# Substitutions in a minibinder against a winged helix protein

The target was a winged helix DNA-binding protein from Bacillota.

Target sequence: MEYLEIQEKLLSLLPAWNYQISKPFKQLLDEGVSLEMYYCLKTLEWAGGSATMSQIAVWTKVPKHQMTKMVNKLVEQELVERFDDPADRRIVKIKLTEKANKYTEHFLSHNAACFLPLLEQMSEQDLEDFGHSLDELIRIFRSLPSSKACVEAGKAAELDDMEENK

Starting binder: DDDFSFPGGEDGEELPPVLQLSFASLREFENAPDDDDSLETMIASFLFFLSMIIFFSLLRRLRQ

A model of the two together, with the target as the first chain:
């Protein structure tokens, strides 16, 4: 299969993907927890349920003032709690609440509902083919060194690594 | 025995750099104008969504 043929398939897919997947998903998130907020919750879950503000900011590469705004929203929605480190009260720590644990556990159910109208239009065979196609895309992209967005991030990290690896 | 938990996969259980989502990319996706149907925006959105799917797939494996 020639590269041009693959390029044409991608260009043909993009409007359908944008209209059927990306926009509905984005609209659902606007009514609930933002992607940034959800990613922060998953980062905390991955870190064992709690972390310092500095750890999260370093890990996510988000400036501290933006992290503070996001955490304020998460606290307001009762998804995280702030608390002082007993050993050093200047250290602000954040932990997941039980509400957040249930929320992240059921995230797929709540947000995947935006895809139900699409999936219900598919025949059983199309559903099998779509699921298999997603599995293959995940496998292929997982094996690549970078995507375009990741290439920009990897280029910046490579420069830092060159400075560190002297 | 100090089994320090990594936020990572098999290579020390950290996400490979190529699979890492960044808050910048999440913010760019969420903040893109709804009426921006340019090719560049559609490509970025598609690649971002694939990266997000891969990220969640890896997190599911790590929840073990």
């Amino acid at each position: 299969m020639e590269y041009l043929e693959i390029q044409e398939k991608l260009l043909s897919l993009l409007p359908a993907w944008n209209y059927q997947i990306s926009k509905p998903f984005k609209q659902l998130l606007d009514e609930g927890v933002s992607l940034e907020m959800y990613y922060c919750l998953k980062t905390l879950e991955w870190a064992g349920g709690s972390a310092t503000m500095s750890q999260i900011a370093v890990w996510t590469k988000v400036p501290k003032h933006q992290m503070t705004k996001m955490v304020n929203k998460l606290v307001e929605q009762e998804l995280v709690e702030r608390f002082d480190d007993p050993a050093d009260r200047r250290i602000v720590k954040i932990k997941l609440t039980e509400k957040a644990n249930k929320y992240t556990e059921h995230f797929l159910s709540h947000n995947a509902a935006c895809f139900l109208p699409l999936l219900e239009q598919m025949s059983e065979q199309d559903l099998e083919d779509f699921g298999h196609s997603l599995d293959e895309l995940i496998r292929i992209f997982r094996s690549l060194p970078s995507s375009k967005a990741c290439v920009e991030a990897g280029k910046a990290a490579e420069l830092d690594d060159m400075e560190e690896n002297k | 025995d100090d089994d320090f938990s990594f936020p990572g996969g098999e290579d020390g259980e950290e996400l490979p750099p190529v699979l890492q989502l960044s808050f910048a990319s999440l913010r760019e996706f969420e903040n893109a104008p709804d009426d921006d149907d340019s090719l560049e925006t559609m490509i970025a959105s598609f690649l971002f969504f694939l990266s997000m799917i891969i990220f969640f797939s890896l997190l599911r494996r790590l929840r073990q």

All structures and effects on binding were predicted by computer, not measured.

## Step 1: P7L, G8E, S22I and I53L

Binder Pro7 lay against target Trp46 and Trp59, Gly8 grazed target Trp46, Ser22 had no steady partner, and Ile53 met target Ile138. The variant's predicted affinity came out ahead, making it the parent sequence, the base for further substitutions.

Ile22 now reached target Tyr39, Leu7 kept only target Trp46, Leu53 stayed on target Ile138, and Glu8 was free. Binder Asp11 and Glu14 gained salt bridges to target Arg142, and Gln20 hydrogen-bonded to the target's Trp59 backbone. Covering an aromatic ring with isoleucine may have helped, but no substitution was tested alone.

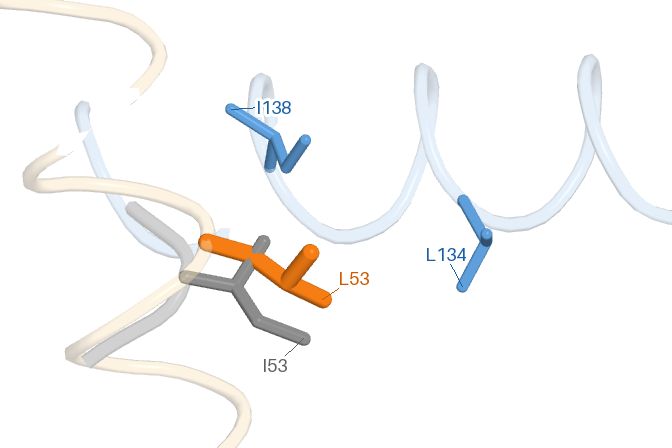
I53L, with the old side chain gray, the new one orange, and target Leu134 and Ile138 blue. Dashes in these pictures mark polar contacts in a single prediction; the description keeps to bonds found in a majority of the models.

## Step 2: E30D, D34A and L50H

Binder Glu30 hydrogen-bonded to the target's Leu35 backbone, Asp34 engaged target Lys23 and Lys26, and Leu50 touched target Leu137 and Phe141. These substitutions were expected to weaken binding and were dropped.

Binder Asp30 took over the salt bridge to target Lys26 but sat near the target's own Asp30, while Ala34 made only glancing contacts. His50 lost target Leu137. Charge repulsion and a polar ring on a hydrophobic patch were both plausible costs.

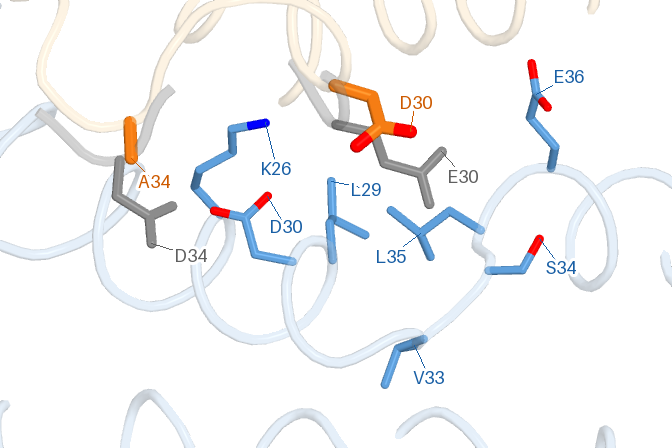
E30D and D34A, with target Lys26, Leu29, Asp30 and Leu35.

## Step 3: F29W, L39A and M52L

Binder Phe29 touched target Ser22, Phe25, Lys26 and Leu29, while Leu39 met target Leu11 and Met52 met target Tyr39. With these substitutions, modelled affinity roughly held, and the parent sequence stayed.

Trp29 traded target Phe25 and Leu29 for Leu35 and a backbone hydrogen bond to Lys26. Ala39 lost its contact, and Leu52 kept target Tyr39. Gains and losses may have cancelled.

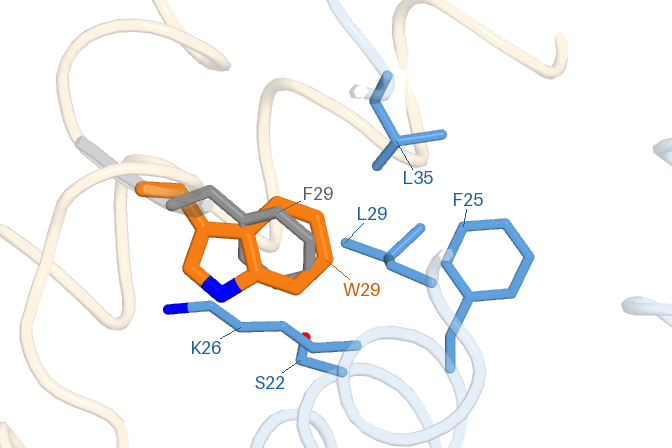
F29W, with target Ser22, Phe25, Lys26, Leu29 and Leu35.

## Step 4: F6V, P17A, N31G and M52I

Binder Phe6 and Asn31 were unengaged loop residues; Pro17 touched target Ser146, and Met52 target Tyr39. Recognition was predicted to continue about unaltered, and the set was not kept.

Val6 and Gly31 remained free, Ala17 brushed target Val151, and Ile52 still met target Tyr39, which seemed to accept several hydrophobic partners.

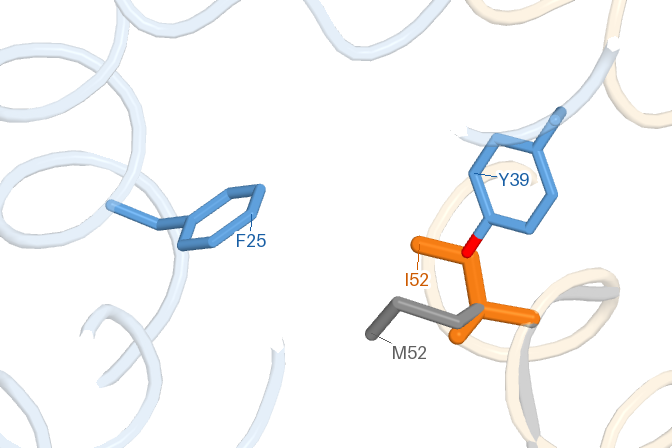
M52I, with target Phe25 and Tyr39.

## Step 5: I54V

Ile54, in the binder's second helix, rested on target Ile138, Phe141 and Arg142. The computed verdict was a probable wash, leaving the parent sequence in place.

Val54 retained only target Arg142, suggesting that the contacts afforded by one extra carbon mattered little.

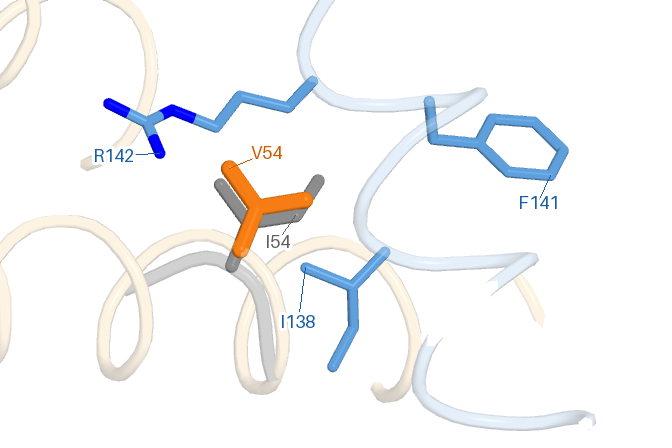
I54V, with target Ile138, Phe141 and Arg142.

## Step 6: F23I, S25R and F49E

Binder Phe23 nestled among target Glu36, Tyr39, Cys40, Thr60, Val62 and Met70, and Phe49 among target Trp17, Ile21, Ser22 and Phe25. Binder Ser25 was free. The substitutions left a far weaker predicted binder and were discarded.

The variant could not be placed reliably. Burying a charge at position 49 and removing the ring at 23 were likely causes, though their effects could not be separated.

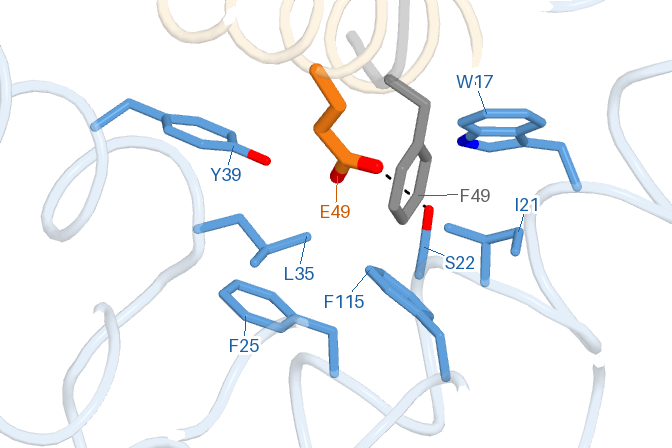
F49E, with target Trp17, Ile21, Ser22 and Phe25.

## Step 7: P17A, D37L and F55A

Binder Pro17 touched target Ser146, Asp37 bonded to target Asn18 and Lys23, and Phe55 lay against target Tyr39 and Lys42. Predicted affinity came out behind that of the parent sequence, which was retained.

Neither alanine held a contact, and Leu37 merely skimmed target Asn18. Since P17A had been tolerated in step 4, the lost polar bonds or aromatic packing probably explained the decline.

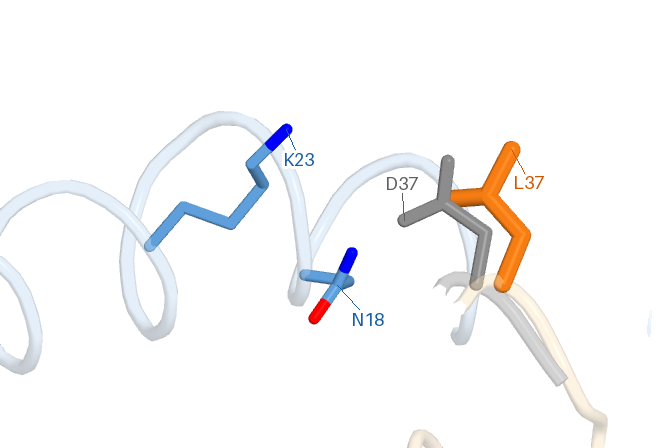
D37L, with target Asn18 and Lys23.

## Step 8: L19Y, I43N and S57Y

Binder Leu19 sat on target Thr43, Ile43 grazed target Leu14, and Ser57 grazed target Ile138 and Arg142. Adding these substitutions was expected to make binding much weaker, so none was kept.

No dependable complex emerged. The tyrosines may have crowded the interface, or asparagine may have destabilized the second helix.

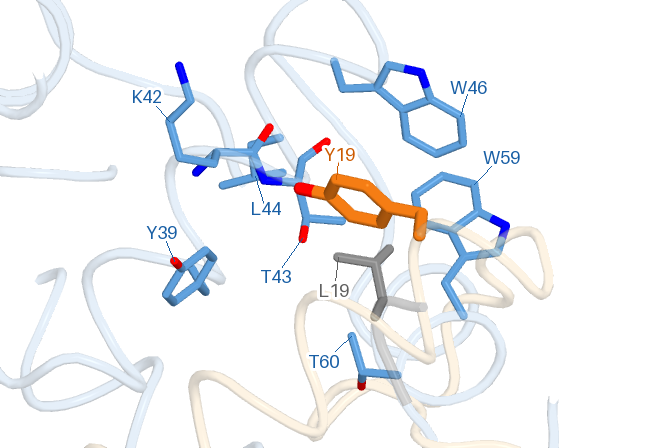
L19Y laid onto the earlier design's pose, with target Tyr39, Thr43, Trp46 and Trp59.

## Step 9: F46Y

Phe46, in the binder's second helix, pressed against target Leu13, Leu14 and Trp17. With tyrosine there, computed affinity fell sharply, and phenylalanine stayed.

One added hydroxyl left the binding geometry uncertain. This hydrophobic site probably offered it neither room nor a hydrogen-bond partner to replace water.

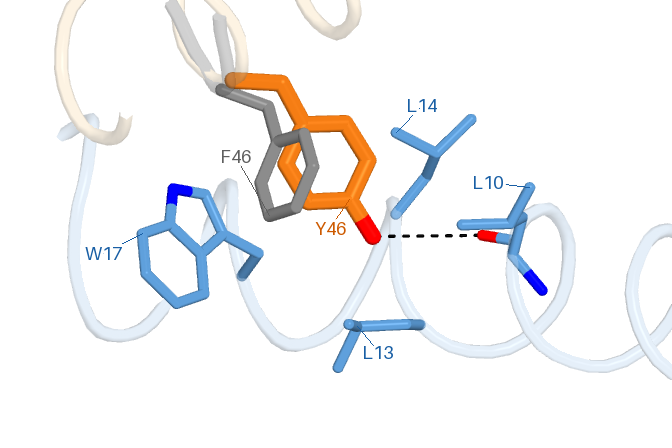
F46Y, with target Leu10, Leu13, Leu14 and Trp17.

## Step 10: F6I, F23K, D34F and F46M

Binder Phe6 was free, Phe23 filled the site around target Tyr39 and Val62, Asp34 engaged target Lys23 and Lys26, and Phe46 met target Leu13, Leu14 and Trp17. Recognition was predicted to deteriorate severely, and the variant was set aside.

There was no trustworthy structure to inspect. Losing two well-packed rings and a salt bridge together may have been too much.

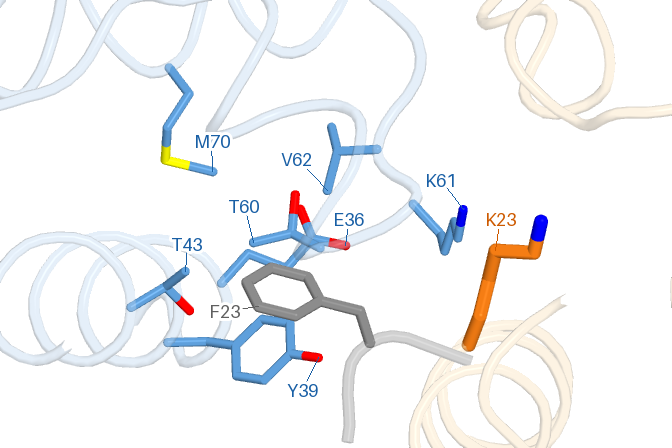
F23K, with target Glu36, Tyr39, Thr60, Val62 and Met70.

## Step 11: F29W

Phe29, in the binder's first helix, touched target Ser22, Phe25, Lys26 and Leu29. F29W alone was computed to be a probable improvement and entered the parent sequence.

Trp29 lay against target Ser22, Lys26 and Leu35, its backbone hydrogen-bonding to Lys26. Binder Glu30 gained a bond to the target's Glu36 backbone. The larger ring apparently fitted better, a benefit that L39A, M52L or both may have masked in step 3.

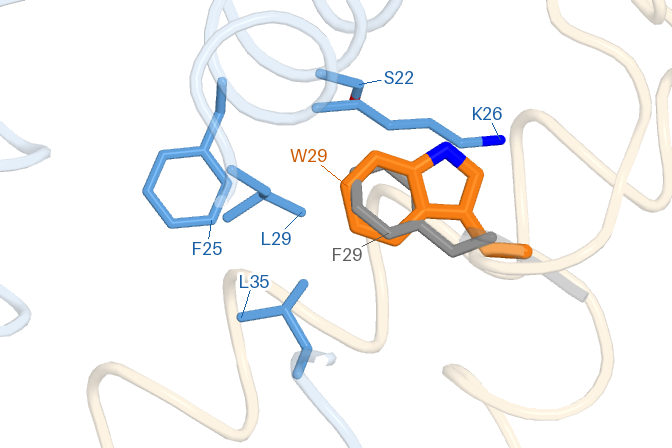
F29W, with target Ser22, Lys26 and Leu35.

## Step 12: L62R

Leu62, near the binder's C-terminus, only brushed target Trp46. L62R left an about equally good predicted binder and was not adopted.

Arg62 made the same faint contact, suggesting a tolerant, peripheral position.

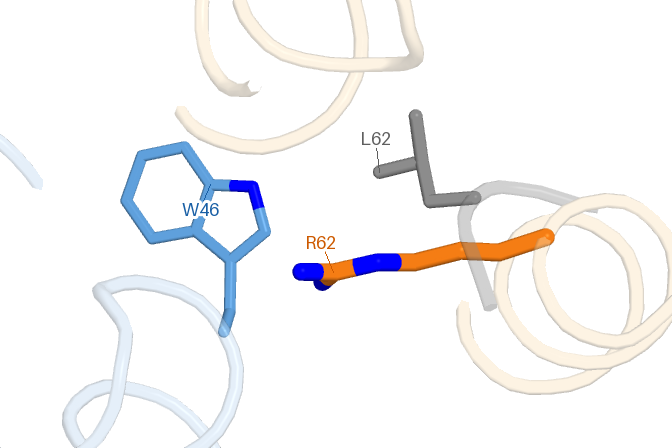
L62R, with target Trp46.

## Step 13: F23K, L26I and R63E

Binder Phe23 occupied its site around target Tyr39 and Val62, Leu26 touched target Leu35, and Arg63 had no lasting partner. Modelled affinity trailed that of the parent sequence, which stood.

The binder shifted. Lys23 turned to target Lys61, Ile26 met target Leu35, Glu36 and Tyr39, and binder Leu15 and Pro16 left target Trp46. Lysine's poor match to a largely hydrophobic site was the likeliest cause, although it was not tested alone.

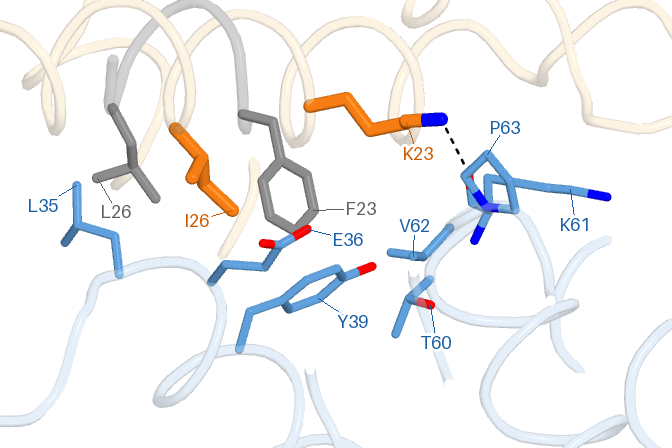
F23K and L26I, the old binder laid onto the new pose, with target Leu35, Tyr39 and Lys61.

## Step 14: R63E

Binder Arg63 made no steady contact. Reversing its charge was expected to make little difference to binding, and arginine was retained.

Glu63 was likewise unengaged, which pointed to the other substitutions as the source of the loss in step 13.

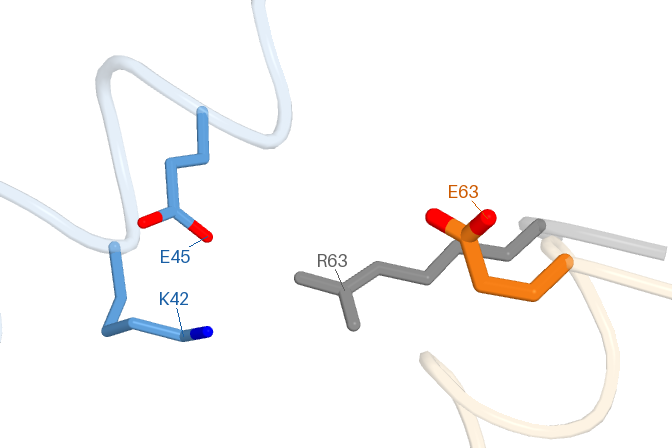
R63E, with target Lys42 and Glu45.

## Step 15: L15M, P16R and L59E

Binder Leu15 touched target Trp46, Pro16 touched target Trp46 and Trp59, and Leu59 scarcely reached target Lys42. With these substitutions, predicted affinity rose greatly, and all three joined the parent sequence.

Glu59 formed a salt bridge with target Lys42 and a hydrogen bond to target Trp46, despite the nearby target Glu45. Arg16 bonded to the target's Trp59 backbone, Met15 kept target Trp46, and binder Phe4 and Leu7 gained target Ala47. Well-placed polar partners probably helped, though no single substitution could be credited.

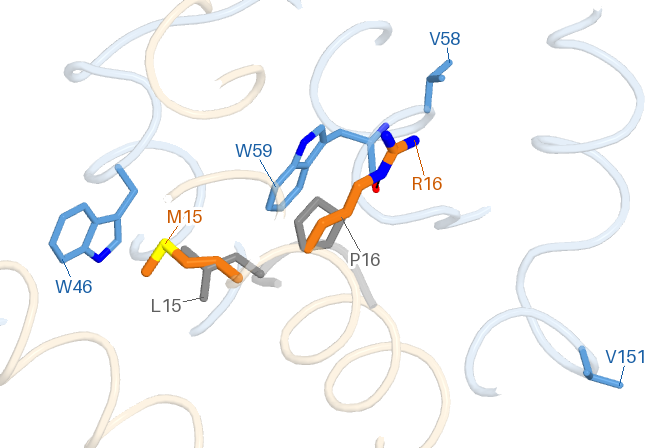
P16R and L15M, with target Trp46, Val58 and Trp59.

## Step 16: M15W, W29D, E30M and S45N

Binder Met15 touched target Trp46, and Trp29 met target Ser22, Lys26 and Leu35. Glu30 hydrogen-bonded to the target backbone at Leu35 and Glu36, and Ser45 to target Ser22. Recognition was predicted to worsen greatly, and the set was rejected.

No reliable arrangement was found. Removing the indole ring and the glutamate's hydrogen bonds plausibly undid one continuous patch of interface.

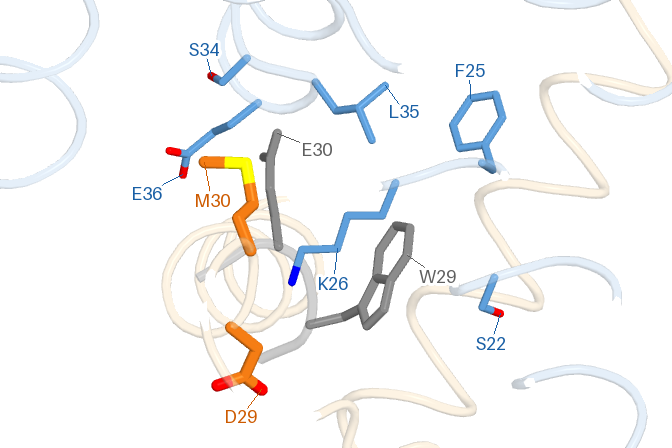
E30M and W29D laid onto the earlier design's pose, with target Lys26, Leu35 and Glu36.

## The resulting design

The best design came from step 15 and was predicted to bind far better than the start, with a confidently modelled interface. It carried P7L, G8E, L15M, P16R, S22I, F29W, I53L and L59E.

Final binder: DDDFSFLEGEDGEEMRPVLQLIFASLREWENAPDDDDSLETMIASFLFFLSMLIFFSLERRLRQ

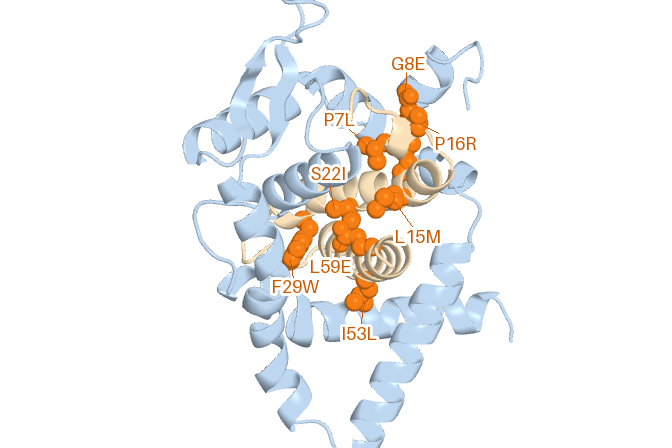
The final complex, with the target pale blue, the binder pale orange, and side chains that differ from the start as orange spheres.

## What the target wanted from a binder

The predictions favored an aromatic core. The clearest evidence was for phenylalanine at binder position 46, against target Leu13, Leu14 and Trp17, and tryptophan at 29, against target Lys26 and Leu35. Grouped substitutions also supported phenylalanine at binder positions 23, 49 and perhaps 55, with aliphatic side chains at 22 and 50.

Around that core, they favored matched polar groups, again judged in combination: binder Asp34, Asp37 and Glu59 facing target Lys26, Lys23 and Lys42, respectively, and binder Arg16 and Glu30 bonding to the target backbone. Binder positions 52, 54, 62 and 63 appeared tolerant. The changes to avoid were polar or charged groups in the hydrophobic sites, even one hydroxyl at binder position 46, and the removal of established salt bridges.